Reading a nanobody interface on a response regulator receiver protein

The binder covers a mixed surface on its target, a response regulator receiver protein from Bacteroidota. A strand offers exposed hydrophobic side chains and backbone groups, while the neighboring helices and loops supply a polar, often charged rim. All structures here are modeled, and the effects on binding are computed estimates that no experiment has tested.

Target sequence: MTKVLYIGRHPEILETVLRLINGKEDWFALGAESDEEAISLFQKHDFDIVLLGCGLSEECENQLTSTFKNLKPEIAVVLHYGGGSGLLTNELLSALT

Starting nanobody: QWQLVESGGGLVQAGGSLRLSCTASGFTFSDRLMGWYRQTAGNEREWVAWINSKGKTLYADSVKGRFTISRDNAKNTVYLQMNSLKPEDTAVYYCAASRGYGGTKSGLLYWGQGTPVTVSS

Predicted structure:
């Protein structure tokens, strides 16, 4: 069972990523467009992976990574710069190893 | 317009059972993560269960073994079968759907109105 929190600024991409992850048998994903939503969700659920998506500045990525690592030191934080579903699968599988 | 309507709540004795239903409209149901949450007065909503689009389920430790989430995609309905109910299960139960594109700008989940469940000792 793998629980993923996706964070991204683009609603169309967010919807697509959530559908792809939630369509995998042992995977569950929630998503957020804002940092506040993301932190709130992270605190309410025990996520295994945080996936930082499109539209985040490098400063935002660093701040979120620090925040999540402070809350859960073992959390896997993955950057998703590629566009396709094949890259998404590889990024998530790599984070789990 | 997205809509989630919960039903099936009520008053039940400890050790009893209830089945909650949630009917969805206004979005594609079959490809969404669906879930149940519950809320007691003065507290934040608590996660109870998720079911993904492949039918795989995940439960909070407090309900594991007693509650079963299921879905019927043909009826756009998600269910929560609650067995061996305890007074601690007293709450308003909310159906939730993972956020979708093209509609509502809100939090990460869309919510129903809730259905109250009271478990008496």

Numbering runs sequentially along each chain, without an antibody scheme. The nanobody initially uses its binding loops, CDR1, CDR2 and CDR3, along with some framework. Its Leu33, Trp50 and Leu58 gather around target Phe28, while CDR3 reaches from target Pro11 across to Leu41. Each candidate is made from, and compared with, the best design so far, called the parent.

1. Asp31→Gly in CDR1 with Asn52→Met in CDR2 is computed to be strongly unfavorable. In the parent, Asp31 rests against target Arg19, and Asn52 hydrogen-bonds to the backbone of target Lys24, Glu25 and Trp27. Methionine lacks the amide for those bonds, a plausible cost, but the candidate has no reliable pose and the substitutions cannot be separated.

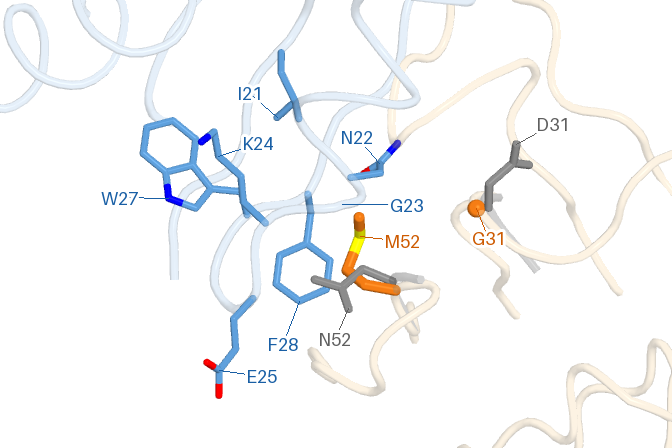
Asn52→Met and Asp31→Gly are laid onto the parent's pose near target Lys24, Glu25 and Trp27, with old side chains gray, new ones orange and target residues blue. Only one of the repeated predictions is pictured each time, with dashes for its possible hydrogen bonds; the text counts only contacts that most of the models share.

2. Lys105→Tyr in CDR3 is computed to be favorable, and this candidate becomes the parent. The lysine has no stable partner, whereas tyrosine lies against target Ala32, Glu33 and Glu37 and hydrogen-bonds to Glu33. A ring with a polar tip seems to suit this acidic edge. The pose also shifts: binder Tyr101 meets target Arg19 and binder Gly102 pairs with the backbone of target Gly31, while binder Arg32 loses its salt bridge to target Glu15.

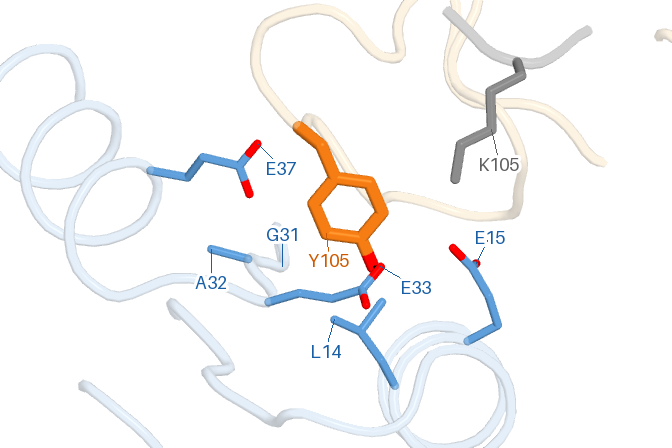
Lys105→Tyr is shown beside target Ala32, Glu33 and Glu37, with the old binder laid onto the new pose.

3. Together, Thr104→Leu, Tyr105→Lys and Ser106→Arg in CDR3 are computed to be highly unfavorable. The parent's backbone at 104 and 106 hydrogen-bonds to target Gly31 and Glu37, respectively. Bulkier side chains might disturb that arrangement just as the tyrosine's packing is removed, although no dependable structure is available to show it.

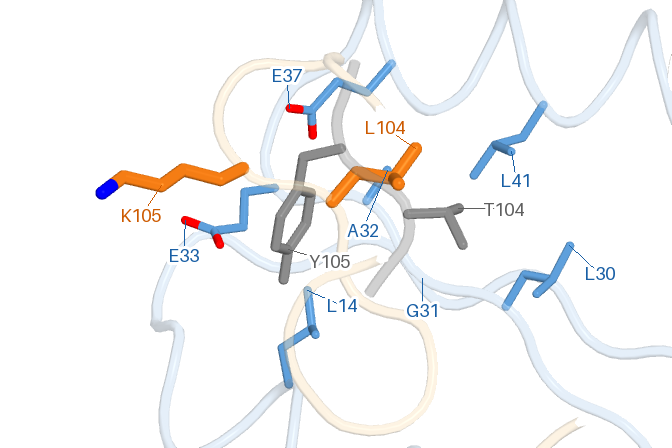
Tyr105→Lys and Thr104→Leu appear with target Gly31, Glu33 and Glu37.

4. Lys56→Arg in CDR2, with Gly103→Val and Tyr105→Lys in CDR3, is computed to be favorable, and all three carry forward. Arg56 keeps the packing against target Met1 and Phe28 but trades hydrogen bonds to the target backbone for a salt bridge with Asp26. Val103 only grazes target Leu14, Leu18 and Gly31, and Lys105 gives up most of the tyrosine's contacts. Binder Asn52 and Ser53 gain hydrogen bonds to target Asn22, so a better-seated CDR2 may explain the combined gain.

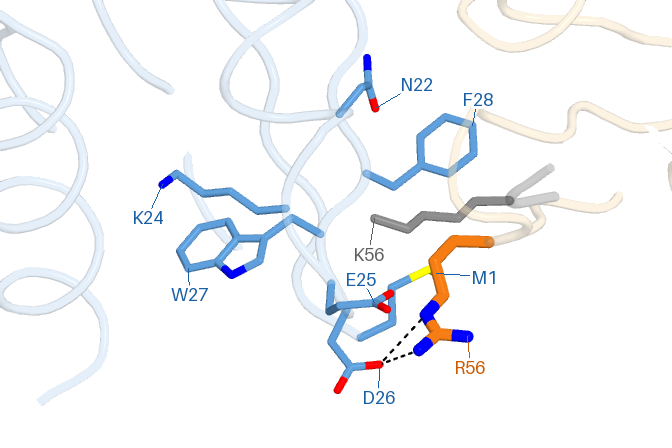
Lys56→Arg is seen among target Met1, Asp26 and Phe28.

5. The CDR3 pair Tyr101→Trp and Gly102→Val is computed to be markedly unfavorable. Tryptophan still lies along target Leu18 and Arg19, but the backbone hydrogen bond from 101 to target Asn22 disappears. Valine reaches target Leu14 and Glu33 while losing glycine's backbone pairing with target Gly31. The new packing apparently cannot make up for these bonds.

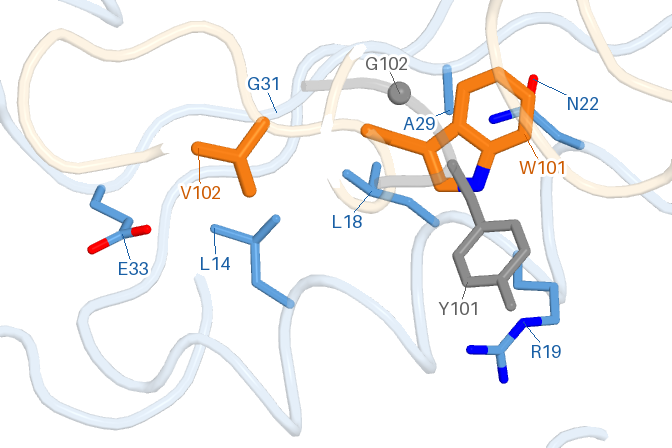
Tyr101→Trp and Gly102→Val are drawn with target Leu18, Arg19, Asn22 and Gly31.

6. Combining Ile51→Leu, Ser53→Arg and Arg56→His in CDR2 is computed to be about neutral, so the parent stays. Position 51 merely brushes target Phe28 either way. Arg53 bonds to the target backbone at Arg19 instead of Asn22, and His56 replaces the salt bridge to target Asp26 with a hydrogen bond to its backbone. These exchanges may roughly cancel.

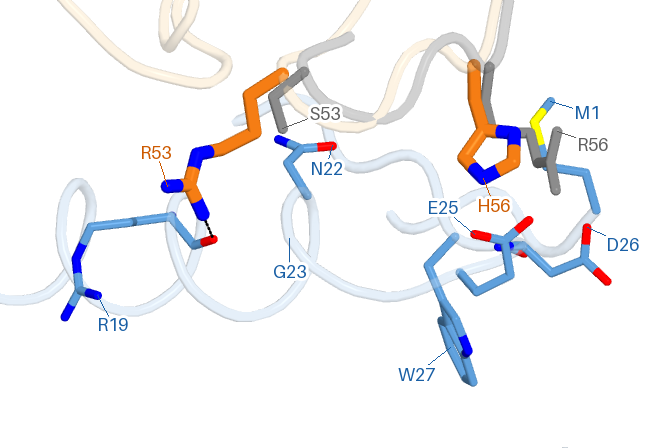
Arg56→His and Ser53→Arg appear near target Arg19, Asn22 and Asp26.

7. On its own, Leu58→Pro in CDR2 is computed to be strongly unfavorable. Leucine spans target Lys3, Phe28 and His45; proline keeps Phe28 and picks up Met1 but leaves Lys3 and His45. Its shorter reach probably matters, and its ring, which restricts the backbone and removes the amide hydrogen, may add strain.

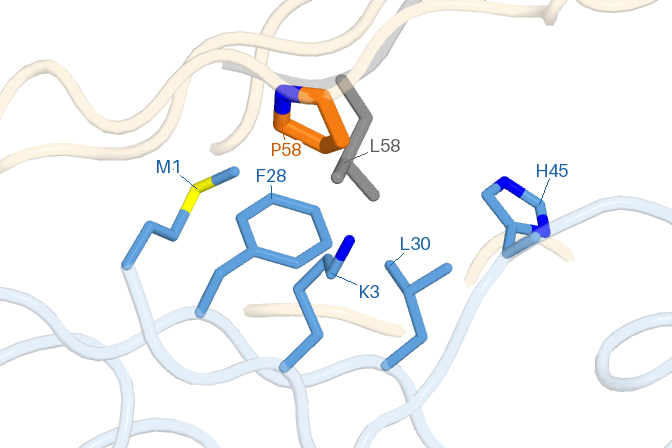
Leu58→Pro is shown with target Met1, Lys3, Phe28 and His45.

8. A candidate with Asn52→Tyr, Arg56→Phe and Thr57→Lys in CDR2 is computed to be very unfavorable. It cannot be placed with confidence, so the parent's contacts are the only guide. Tyrosine may be too large where Asn52 bonds to target Asn22 and Trp27, and phenylalanine cannot form a salt bridge with target Asp26. Binder Thr57 has little contact to lose.

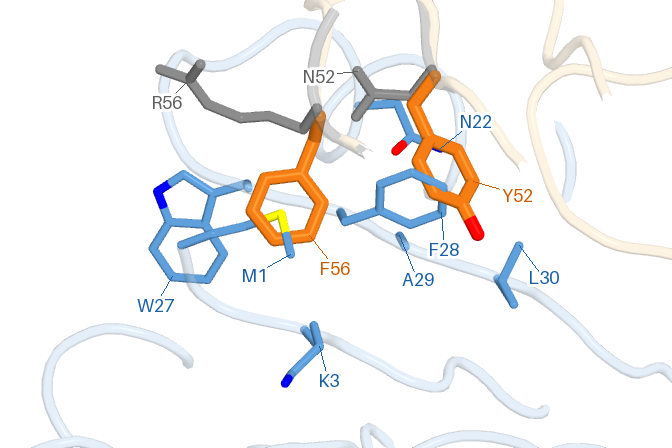
Arg56→Phe and Asn52→Tyr are laid onto the parent's pose by target Met1, Asn22, Trp27 and Phe28.

9. Pairing Lys54→Tyr in CDR2 with Tyr101→Arg in CDR3 is computed to be sharply unfavorable. Position 54 retains target Gly23 and adds Asn22. Arg101, however, loses the tyrosine's contacts with target Glu15, Leu18 and Asn22 and brings a positive charge close to target Arg19. Repulsion and lost packing are the likely costs.

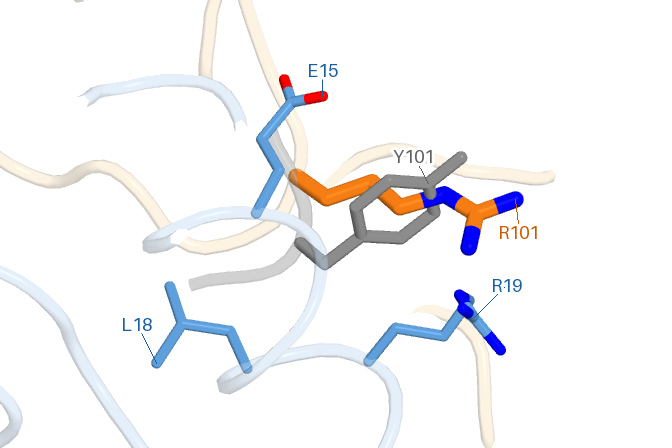
Tyr101→Arg is viewed alongside target Glu15, Leu18 and Arg19.

10. With Tyr101→Glu and Gly102→Val, the result is computed to be strongly unfavorable. Glutamate might be expected to pair with target Arg19, but it settles against target Leu30 and takes over the backbone bond to Gly31, which binder Val102 now only rests against. Binder Asn52 and Ser53 also lose bonds to the target backbone, suggesting that a CDR3 change can unsettle CDR2.

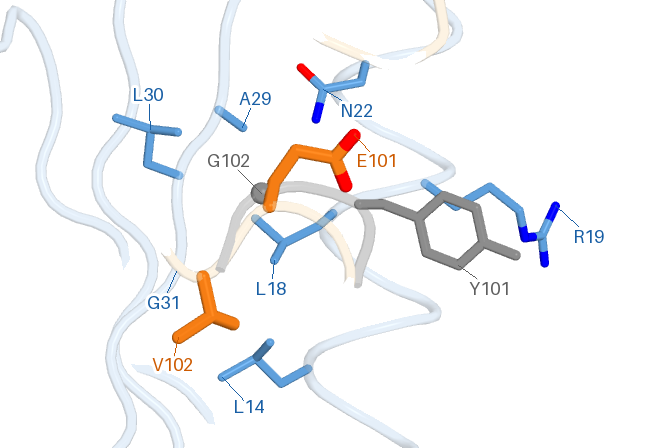
Tyr101→Glu and Gly102→Val appear with target Arg19, Leu30 and Gly31.

11. Leu33→Trp, Trp50→Met and Gly102→Phe, one in each CDR, are computed to be highly unfavorable. In the parent, Leu33 sits against target Phe28, Trp50 skims target Phe28 and His45, and Gly102 pairs with the target strand. Large rings at 33 and 102 could crowd that strand, though the modeling yields no trustworthy pose.

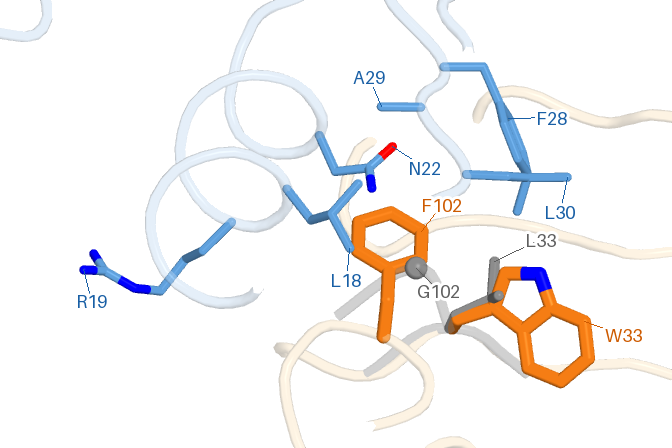
Gly102→Phe and Leu33→Trp are overlaid on the parent's pose near target Leu18, Phe28 and Leu30.

12. The single substitution Leu58→Phe is computed to be unfavorable by a wide margin. The ring retains target Lys3, Phe28 and His45 and adds Asp46, so the contacts do not explain the loss. Shape may matter more here than hydrophobic area.

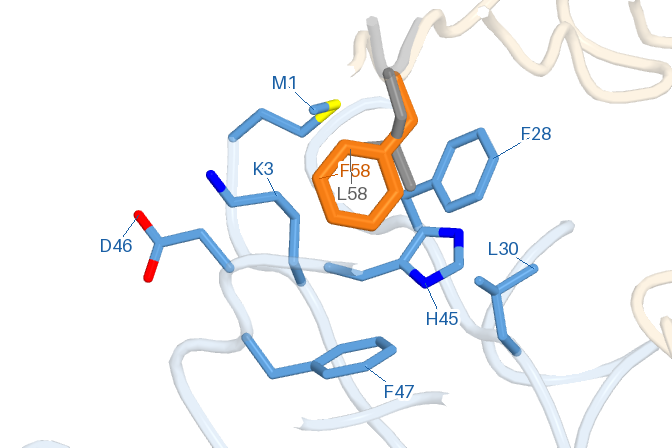
Leu58→Phe is drawn among target Lys3, Phe28, His45 and Asp46.

13. In CDR3, Gly102→Glu, Val103→Pro and Lys105→Met are together computed to be very unfavorable. No reliable complex emerges. The parent's Val103 and Lys105 make only glancing contact, but replacing flexible glycine and setting a rigid proline beside it could prevent the backbone pairing with target Gly31.

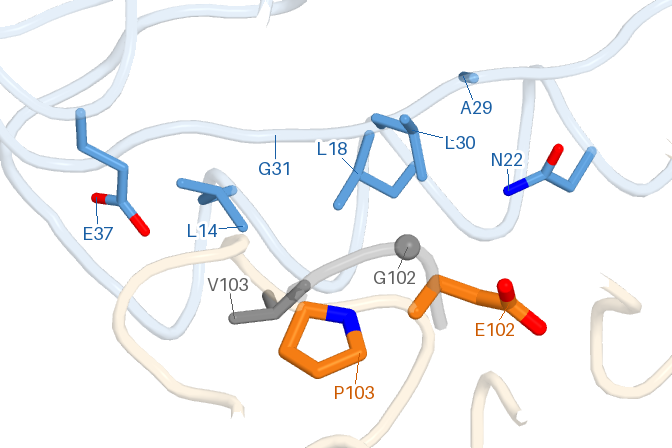
Gly102→Glu and Val103→Pro are shown near target Leu14, Leu18 and Gly31.

14. The CDR2 set Asn52→Met, Ser53→Leu and Arg56→Tyr is computed to be heavily unfavorable. It removes the polar side chains that bond to target Asn22 and Trp27, as well as the charge that pairs with target Asp26. Hydrophobic replacements at 52 and 53 could leave target polar groups unsatisfied, but the pose is too uncertain to assign blame.

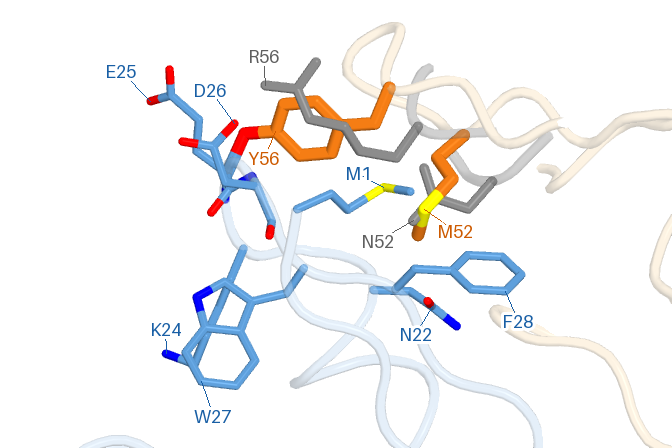
Arg56→Tyr and Asn52→Met appear beside target Asn22, Asp26 and Trp27.

15. Asn52→Ser and Lys54→Gly, joined by Tyr101→Glu, are computed to be strongly unfavorable. Serine may be too short to bridge target Asn22 and Trp27 as asparagine does, and glutamate lacks the ring that covers target Leu18 and Arg19. The parent's Lys54 leans on target Gly23. The new contacts are unknown because the candidate's placement is unresolved.

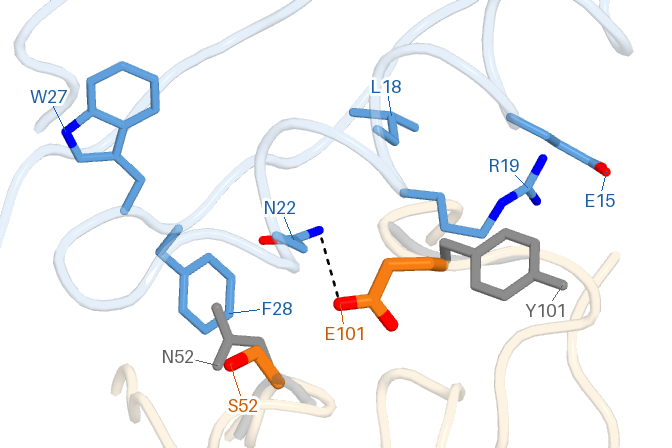
Tyr101→Glu and Asn52→Ser are seen with target Leu18, Arg19, Asn22 and Trp27.

16. For Ser53→Gly, Tyr101→Lys and Thr104→Ala, the effect is computed to be markedly unfavorable. Glycine removes the hydroxyl that bonds to the backbone of target Asn22, and lysine could be repelled by target Arg19. The parent's Thr104 hardly reaches target Leu30 and Leu41. Without a credible pose, these explanations remain tentative.

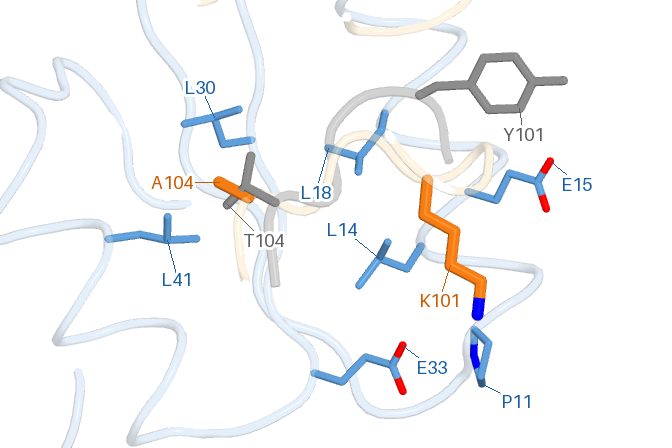
Tyr101→Lys and Thr104→Ala are drawn with target Glu15, Leu18, Leu30 and Leu41.

17. Arg56→Tyr in CDR2 with Arg99→Lys in CDR3 is computed to be favorable, giving a new parent. Tyr56 gives up the salt bridge but lies against target Met1, Glu25 and Asp26, hydrogen-bonding to Glu25 and the Asp26 backbone. Lys99 just brushes target Glu15, where arginine has no lasting contact, and binder Val103 now nestles against target Leu14. The tyrosine's mix of packing and polar bonds looks helpful, although neither substitution is tested alone.

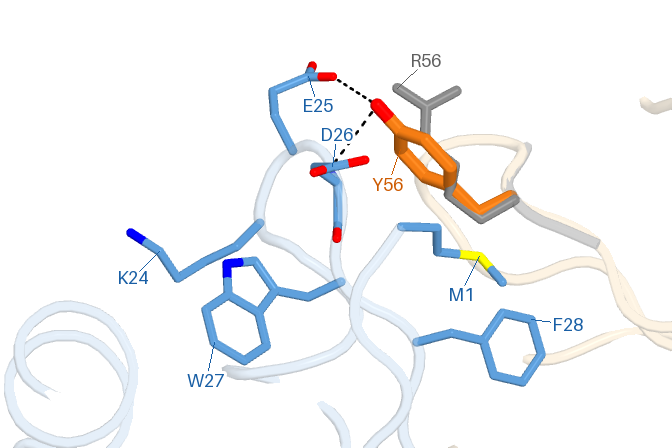
Arg56→Tyr is shown by target Met1, Glu25 and Asp26.

18. Lys54→Gly in CDR2 is computed to be essentially neutral, and the parent is kept. Lysine touches target Gly23 and forms a salt bridge with Glu25, whereas glycine only skims target Asn22. The bridge apparently contributes little, as is common for charge pairs that compete with water.

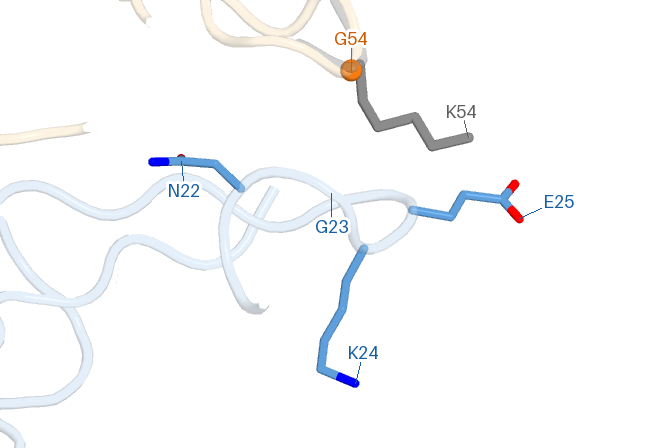
Lys54→Gly appears next to target Asn22, Gly23 and Glu25.

The best design overall is candidate 17, computed to be far more favorable than the start. Its net substitutions are Lys56→Tyr, Arg99→Lys and Gly103→Val, and its interface is modeled with confidence.

Final nanobody: QWQLVESGGGLVQAGGSLRLSCTASGFTFSDRLMGWYRQTAGNEREWVAWINSKGYTLYADSVKGRFTISRDNAKNTVYLQMNSLKPEDTAVYYCAASKGYGVTKSGLLYWGQGTPVTVSS

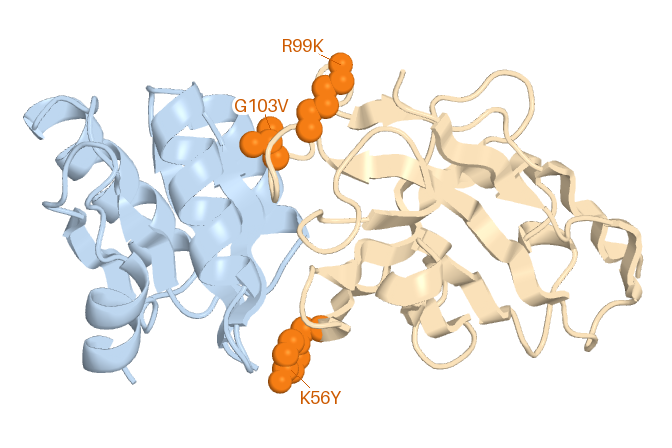
The whole final complex has the target in pale blue, the binder in pale orange and the side chains that differ from the start as orange spheres.

The predictions favor a binder that combines closely fitted hydrophobic packing with hydrogen bonds to the target's backbone. Binder Leu33 and Leu58 cover target Phe28, and framework Trp47 meets target His45. The evidence is clearest at 58, where proline and phenylalanine each fare far worse than leucine. Elsewhere in CDR2, the favored design has an amide at 52 and a small hydroxyl at 53 for target Asn22 and the nearby backbone. Position 56 suits a side chain that both packs and bonds to the target's acidic Glu25–Asp26 loop, while the side chain at 54 appears dispensable.

In CDR3, the predictions favor Tyr101 against the target helix, Gly102 paired with target Gly31, and a compact hydrophobic residue at 103 beside target Leu14. They argue against charge at 101, added bulk at 102 and loss of the amide at 52. Every candidate that changes one of those three positions is computed to be strongly unfavorable, though each also carries other substitutions, so the individual costs remain inferences.